# Shaping a minibinder for inosine 5-monophosphate dehydrogenase

A phenylalanine, sitting in a loop just beyond a helix, was the landmark of our target site. Beside it lay helices bearing leucines, methionines and several acidic side chains. The target was inosine 5-monophosphate dehydrogenase from Planctomycetota, an enzyme of guanine nucleotide synthesis.

The target sequence: MKMGLYENMRTETVGRLALRDPVVVQENATIRDAVTAMRKNKLGCAIVLDRNRVPQGLFPESELTQLLSKNSAVVNEPISKHLKKDWPTVKITDPIARVLDALESRNVRFLIVVNEDGQLAGLTGQKGLMEYVAEHFPGQVNVQRIGGNPYPVDREGA

The starting minibinder, 63 residues long: MFFFIFNSDWPREAILFALELIYDRKLREFLRELAKLIRTGIDDPEAFYRRLMRLMRRFLESQ

Computed backbone of the complex, before any changes:
């Protein structure tokens, strides 16, 4: 890519990121319902939606661990009672730099992504951001020099 | 493992693999330093990669 990474992050939008499909539950779900869905989809959080698909908050697996340490029966309670309702959220049309800022300042692994109407559009986080950063580099660096290879060629994923 | 990461011909994979190894307790500090690096506006991909991997090495080796 010809332009610099930070310049691209200020001009390209969140929609450019490889967003995750979130695990979603309704407001009246129990914590057990959310955990079941999180395990089925191998995702460490669930987003609670109202009837209009507007996110009411996010329930991360770390909150489950904390709650279980105090009360093992908490899984039968409504998730809405244990929801952090001002979870960091970005619009799909926001610059990617807003994701960097939110992750830095809010100490979270996940961000809710919404459309312009405030309805759920996806999930992003530090992994999605770093995948974007990594896209600014080739999958393989060409390091051949006249007279030999100065570095070992490595296998993908090792 | 760290030798593998920092001498790889696969910068994208090395970046993603190194991120998975940074402990959760260090992640906030790493993201703060990453944001500072990104905001410097370095345009040269090789120079940015060298600085990024030096940063990640610091966090991986301090754990």
């Amino acid at each position: 890519m010809k332009m610099g990474l930070y310049e691209n992050m200020r001009t390209e939008t969140v929609g450019r990121l490889a967003l995750r499909d979130p695990v979603v539950v309704q407001e009246n779900a129990t914590i057990r319902d959310a955990v079941t869905a999180m395990r089925k989809n191998k995702l460490g959080c669930a987003i609670v939606l109202d009837r209009n698909r507007v996110p009411q908050g996010l329930f991360p697996e770390s909150e489950l661990t904390q709650l279980l340490s105090k009360n093992s029966a908490v899984v039968n309670e409504p998730i809405s009672k244990h929801l952090k309702k001002d979870w960091p959220t970005v619009k799909i049309t926001d610059p990617i730099a807003r994701v960097l800022d939110a992750l830095e300042s809010r100490n979270v692994r996940f961000l809710i992504v919404v459309n312009e109407d405030g309805q759920l559009a996806g999930l992003t986080g530090q992994k999605g951001l770093m995948e974007y950063v990594a896209e600014h580099f080739p999958g393989q660096v060409n390091v051949q020099r006249i007279g030999g290879n100065p570095y070992p060629v490595d296998r993908e994923g090792a | 493992m760290f030798f593998f990461i920092f001498n790889s011909d696969w910068p994208r994979e090395a970046i993603l693999f190194a991120l998975e190894l940074i402990y959760d307790r260090k992640l906030r500090e790493f993201l703060r330093e990453l944001a500072k690096l990104i905001r410097t506006g370095i345009d040269d991909p090789e120079a940015f990669y060298r600085r990024l991997m030096r940063l990640m090495r610091r966090f991986l080796e301090s754990q």

The binder met this site mainly through its second, third and fourth helices. In each round, a script made one or more swaps in the best design so far, which I will call the template. Every structure, and every verdict on whether binding rose, fell or held steady, came from computation rather than measurement.

## Round 1: R28K/I38L

We began in the binder's third helix, where Arg28 rested against the target's Asn107 and Ile38 nestled among the target's Leu5, Tyr6, Met9 and Leu100. R28K/I38L was predicted to weaken binding.

No reliable pose emerged. Both swaps preserved chemical character, so side-chain shape may have mattered, though neither swap could be blamed alone.

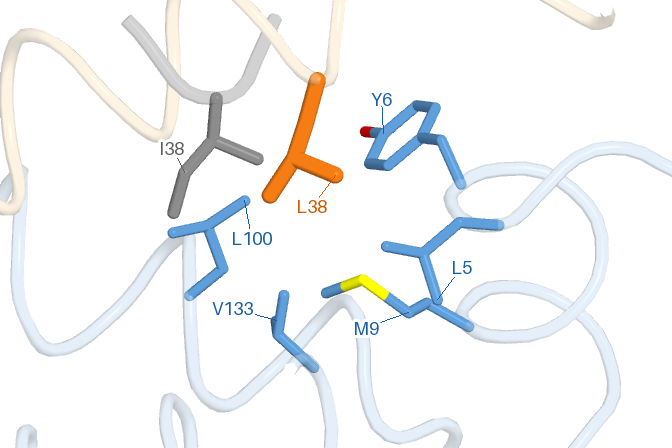
I38L beside target Leu5, Tyr6, Met9 and Leu100, with the old side chain gray, the new one orange and target residues blue. These views use one predicted model apiece and draw its polar contacts as dashes; a bond that most other predictions lack is treated as absent in the text.

## Round 2: F4D/L27S

F4D/L27S made two hydrophobic positions polar. Phe4, in the first helix, had no steady partner, while Leu27, in the third, touched the target's Gln126. The calculation disfavored the pair.

The variant could not be placed with confidence. Losing nonpolar surface may have cost packing at the interface or within the binder.

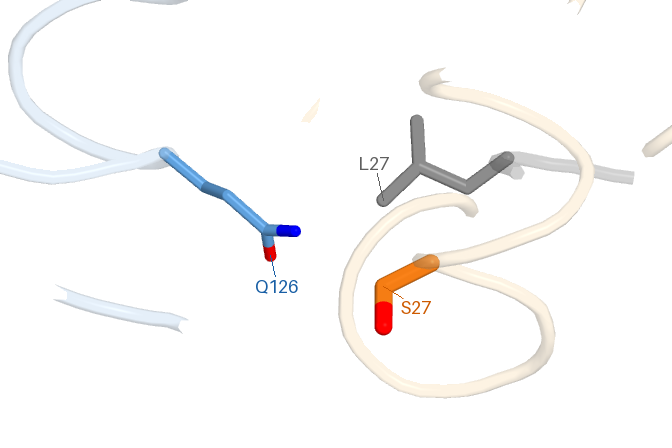
L27S next to the target's Gln126.

## Round 3: Y49I

Tyr49, in the binder's fourth helix, leaned on our landmark, the target's Phe137. With Y49I, the binder was predicted to bind more weakly.

Its new contacts were uncertain, but this swap stood alone. A short, branched isoleucine probably could not replace a broad ring lying against another ring.

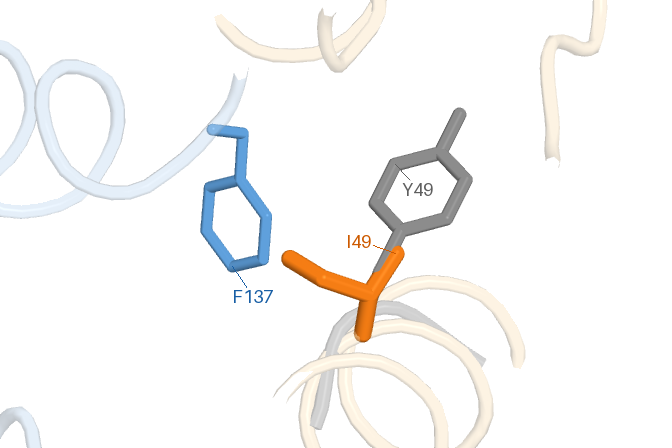
Y49I overlaid on the template's pose, with target Phe137.

## Round 4: L19Q/R39H

Leu19, in the second helix, lay against the target's Met130. Arg39, in the third, touched the target's Tyr6 and formed salt bridges with its Asp101 and Glu104. L19Q/R39H was disfavored by the calculation.

There was no dependable structure to inspect. Either swap could have hurt, since glutamine is a polar partner for methionine, and histidine lacks arginine's reach and reliable charge.

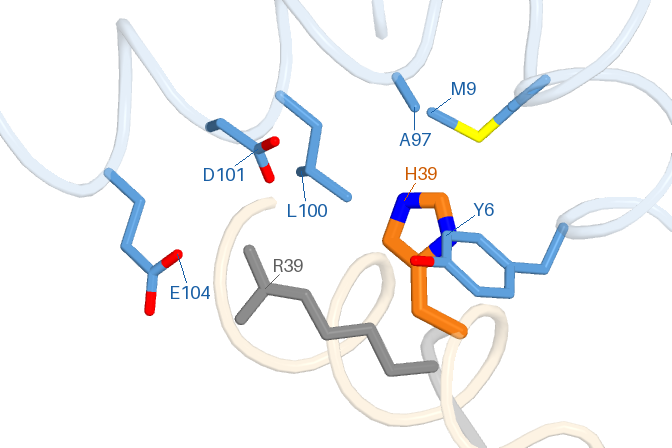
R39H overlaid on the template's pose, near target Tyr6, Asp101 and Glu104.

## Round 5: F4L/S8R

F4L/S8R changed the first helix and the following loop, where neither old residue held a steady target contact. The prediction was for weaker binding.

The pose was unresolved, and the contacts did not explain the loss.

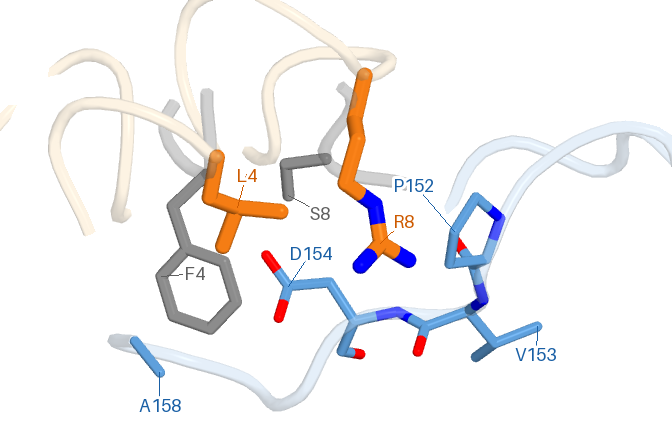
F4L/S8R overlaid on the template's pose, near target Pro152, Val153 and Asp154.

## Round 6: P45L/F48W

In the fourth helix, Pro45 and Phe48 both met the target's Phe137, and Phe48 also reached the target's Leu5. P45L/F48W enlarged both side chains and was predicted to weaken binding.

No convincing arrangement was found. The added bulk may have crowded the target's ring, although the two swaps were not separated.

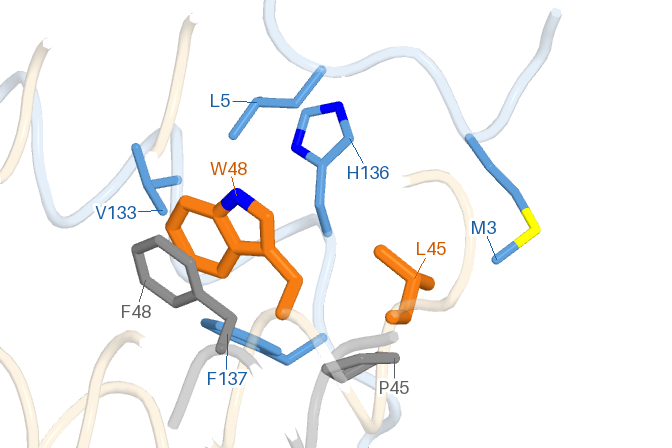
P45L/F48W among target Met3, Leu5, Val133, His136 and Phe137.

## Round 7: R39Y

R39Y changed only the third-helix arginine that touched the target's Tyr6 and paired with its Asp101 and Glu104. This variant was predicted to bind more weakly.

Its placement was doubtful. Tyrosine offered a ring but no positive charge, so the loss of the salt bridges was a likely cause.

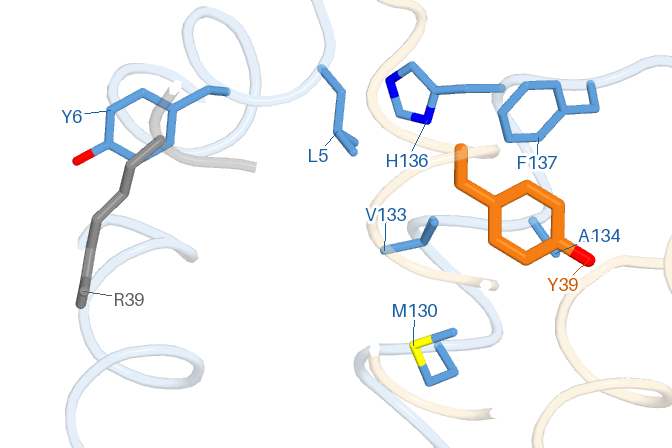
R39Y overlaid on the template's pose, with target Leu5, Tyr6, Met130 and Phe137.

## Round 8: D9M/L52V

The binder's loop residue Asp9 only grazed the target's Gln140 and Val141, and Leu52, in the fourth helix, brushed the target's Val133. D9M/L52V left predicted binding about the same, so the starting design remained the template.

The pose shifted. Met9 of the binder found no steady partner, but Val52 met the target's Phe137. Binder residues Ile15, Arg32 and Pro45 gained contacts with target Met130, Glu104 and Pro138, respectively. Those additions brought no evident net benefit.

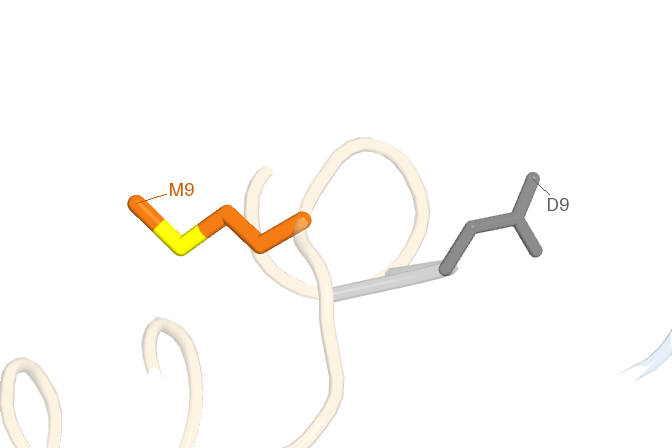
D9M with the old binder overlaid on the new pose and no target residue near enough to draw.

## Round 9: L31Y/F48V

Leu31, in the third helix, just reached the target's Leu103, while Phe48, in the fourth, sat against the target's Leu5 and Phe137. L31Y/F48V was predicted to bind far more weakly.

With no trustworthy pose, the reason remained a guess. Tyrosine may have been too large for one position, valine too small for the other, or both.

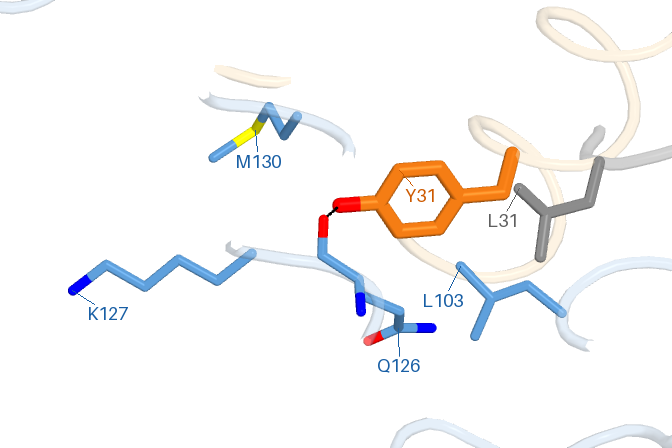
L31Y near target Leu103, Gln126, Lys127 and Met130.

## Round 10: D9S/L19E

D9S/L19E replaced the loop aspartate that skimmed the target's Gln140 and Val141, and the second-helix leucine on the target's Met130. The calculation disfavored it.

The new contacts could not be assigned. As in round 4, a polar residue at binder position 19 may have suited the methionine poorly, but both times another swap came along.

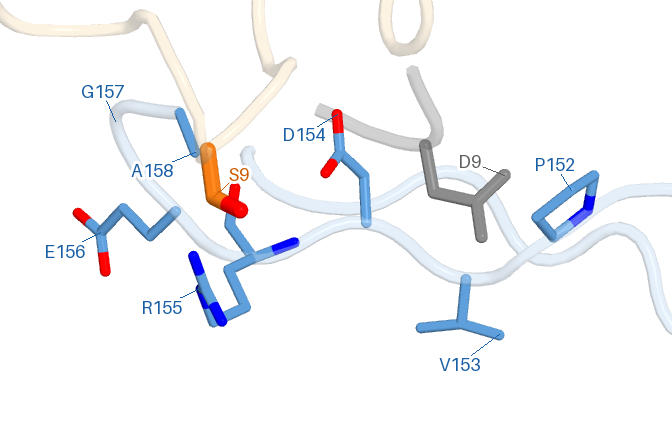
D9S overlaid on the template's pose, beside the target stretch from Pro152 to Ala158.

## Round 11: S8N/D9G

S8N/D9G stayed within one binder loop, where Ser8 had no lasting partner and Asp9 lightly touched the target's Gln140 and Val141. Binding was predicted to weaken.

No clear pose resulted, and the old contacts explained little. The swaps may have altered the loop's shape or flexibility.

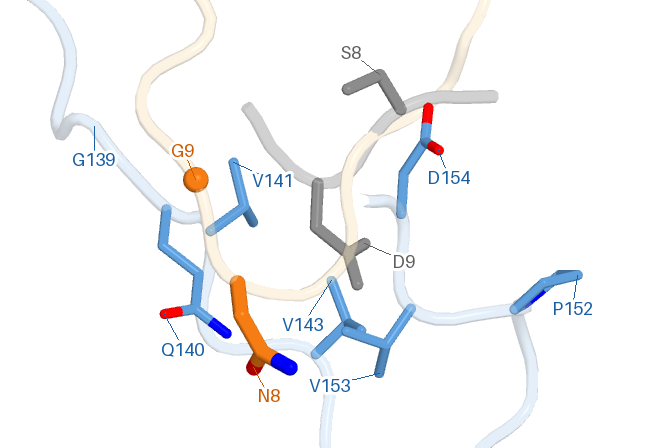
S8N/D9G overlaid on the template's pose, near target Gly139, Gln140 and Val141.

## Round 12: F4M/R39W

F4M/R39W exchanged the first helix's Phe4, which lacked a steady contact, and the third helix's Arg39, partner of target Tyr6, Asp101 and Glu104. The variant was predicted to bind more weakly.

Its geometry stayed uncertain. Histidine, tyrosine and tryptophan at position 39 had now all appeared in disfavored variants, consistent with a need for a long, positive side chain, though only tyrosine was tested alone.

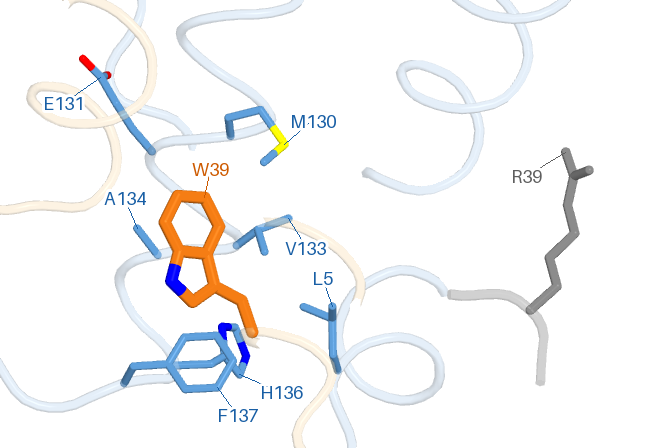
R39W overlaid on the template's pose, with target Leu5, Met130, Val133 and Phe137.

## Round 13: R32Y

Arg32, in the third helix, made only glancing contact with the target's Glu104. R32Y was disfavored by the calculation.

The model gave no firm pose. Opposite charges attract without close packing, so this arginine may have helped simply by being near the glutamate.

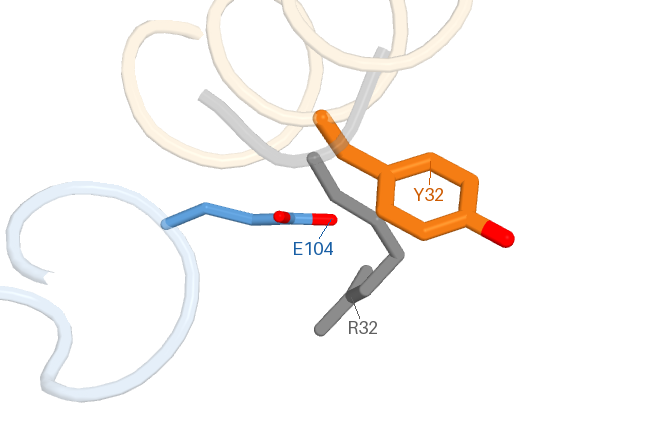
R32Y beside the target's Glu104.

## Round 14: F17R

Phe17, in the second helix, had no consistent contact with the target. F17R was predicted to bind far more tightly, and it became the template.

Arg17 had no steady partner either, but the pose shifted. The binder's Arg12 gained a hydrogen bond to the backbone of target Ala134 and packing against target Pro138, while the binder's Asp43 met target Lys2. The benefit therefore seemed indirect. Perhaps replacing a spare hydrophobic ring with a charge favored a better seating of the helix.

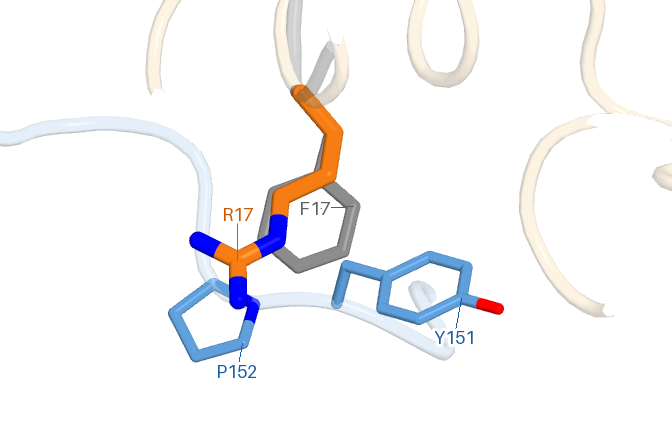
F17R with the old binder overlaid on the new pose, near target Tyr151 and Pro152.

## Round 15: W10N/L19F

The binder's loop residue Trp10 lay on the target's Gly139 and Gln140, and Leu19, in the second helix, on the target's Met130. W10N/L19F was predicted to strengthen binding, and both swaps joined F17R in the template.

Asn10 kept the same partners, while Phe19 spanned the target's Gln126, Lys127 and Met130. The binder's Leu31 gained contact with target Glu104, whereas its Pro11 and Leu27 lost target Val141 and Gln126, respectively. A broader nonpolar face at position 19 plausibly helped, fitting the earlier losses with polar residues there, but the credit could not be divided.

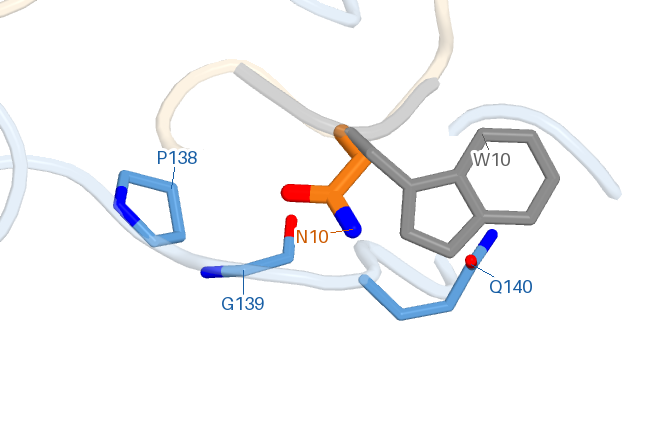
W10N with the old binder overlaid on the new pose, beside target Pro138, Gly139 and Gln140.

## Round 16: D9G/L31I

In this template, the loop's Asp9 hydrogen-bonded to target Gln140 and, backbone to backbone, to target Val141. The third helix's Leu31 touched target Leu103 and Glu104. D9G/L31I was predicted to leave binding about unchanged and was not kept.

Gly9 merely brushed the target's loop, while Ile31 retained its partners and added target Gln126. The binder's Pro11 traded target Pro138 for Phe137, and its Arg12 lost a backbone hydrogen bond to that proline. Gains and losses may have balanced.

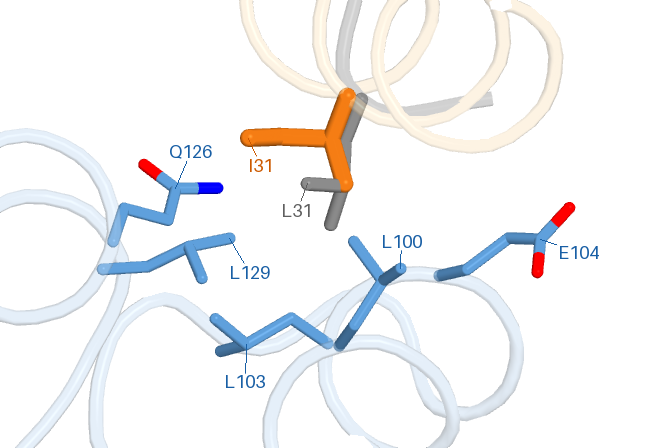
L31I among target Leu100, Leu103, Glu104, Gln126 and Leu129.

## Round 17: L31I/D43K

L31I/D43K changed the same leucine, against target Leu103 and Glu104, along with Asp43, a loop residue touching target Gly4. The calculation rated it about level with the template, which stayed in place.

Ile31 again added target Gln126. Lys43 kept target Gly4 and formed a salt bridge with target Glu7, while the binder's Pro11 lost target Pro138. Salt bridges exposed to water often add little, which may have applied here.

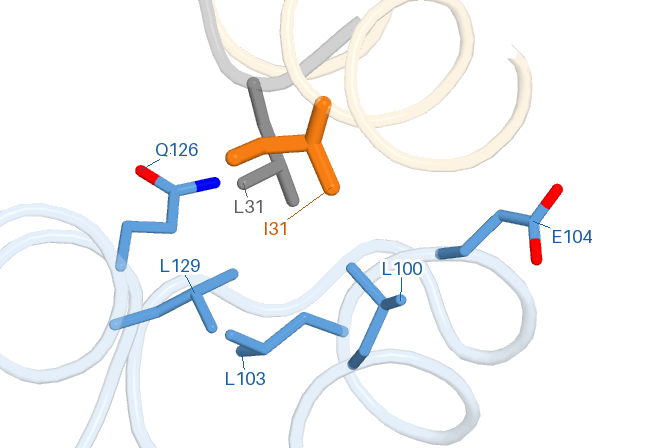
L31I with the target's Leu100, Leu103, Glu104, Gln126 and Leu129.

## The design with W10N/F17R/L19F

The best design overall carried W10N/F17R/L19F and was predicted, with a confidently modelled interface, to bind far more tightly than the start.

Its sequence: MFFFIFNSDNPREAILRAFELIYDRKLREFLRELAKLIRTGIDDPEAFYRRLMRLMRRFLESQ

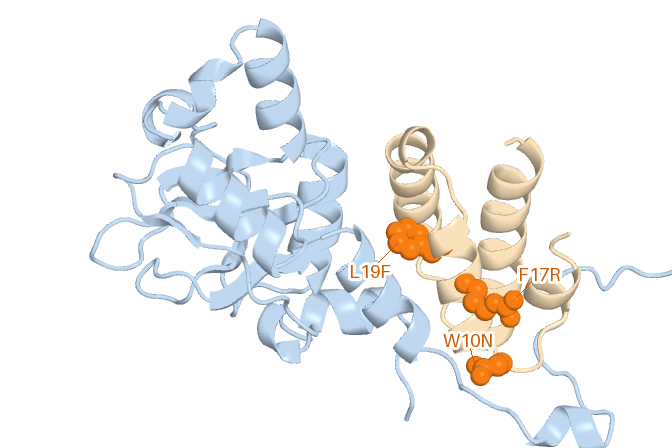
The whole complex, with the target pale blue, the binder pale orange and the W10N/F17R/L19F side chains as orange spheres.

So what did this target want? The predictions favored well-fitted hydrophobic side chains: binder rings at 48 and 49 against target Phe137, isoleucine at 38 among target Leu5, Tyr6, Met9 and Leu100, and leucine or isoleucine at 31 beside target Leu103. Phenylalanine at binder position 19, over target Met130, was favored together with asparagine at 10.

They also favored binder arginines: at 39 facing target Asp101 and Glu104, at 32 near that same glutamate, and at 17, without any steady contact.

The things to avoid, by these calculations, were aromatic replacements for the binder's Arg32 or Arg39 and loss of its ring at 49. With less certainty, because those swaps came in pairs, the predictions also argued against polar residues at 19, a bulky ring at 31, and either enlarging or shrinking the binder's Phe48.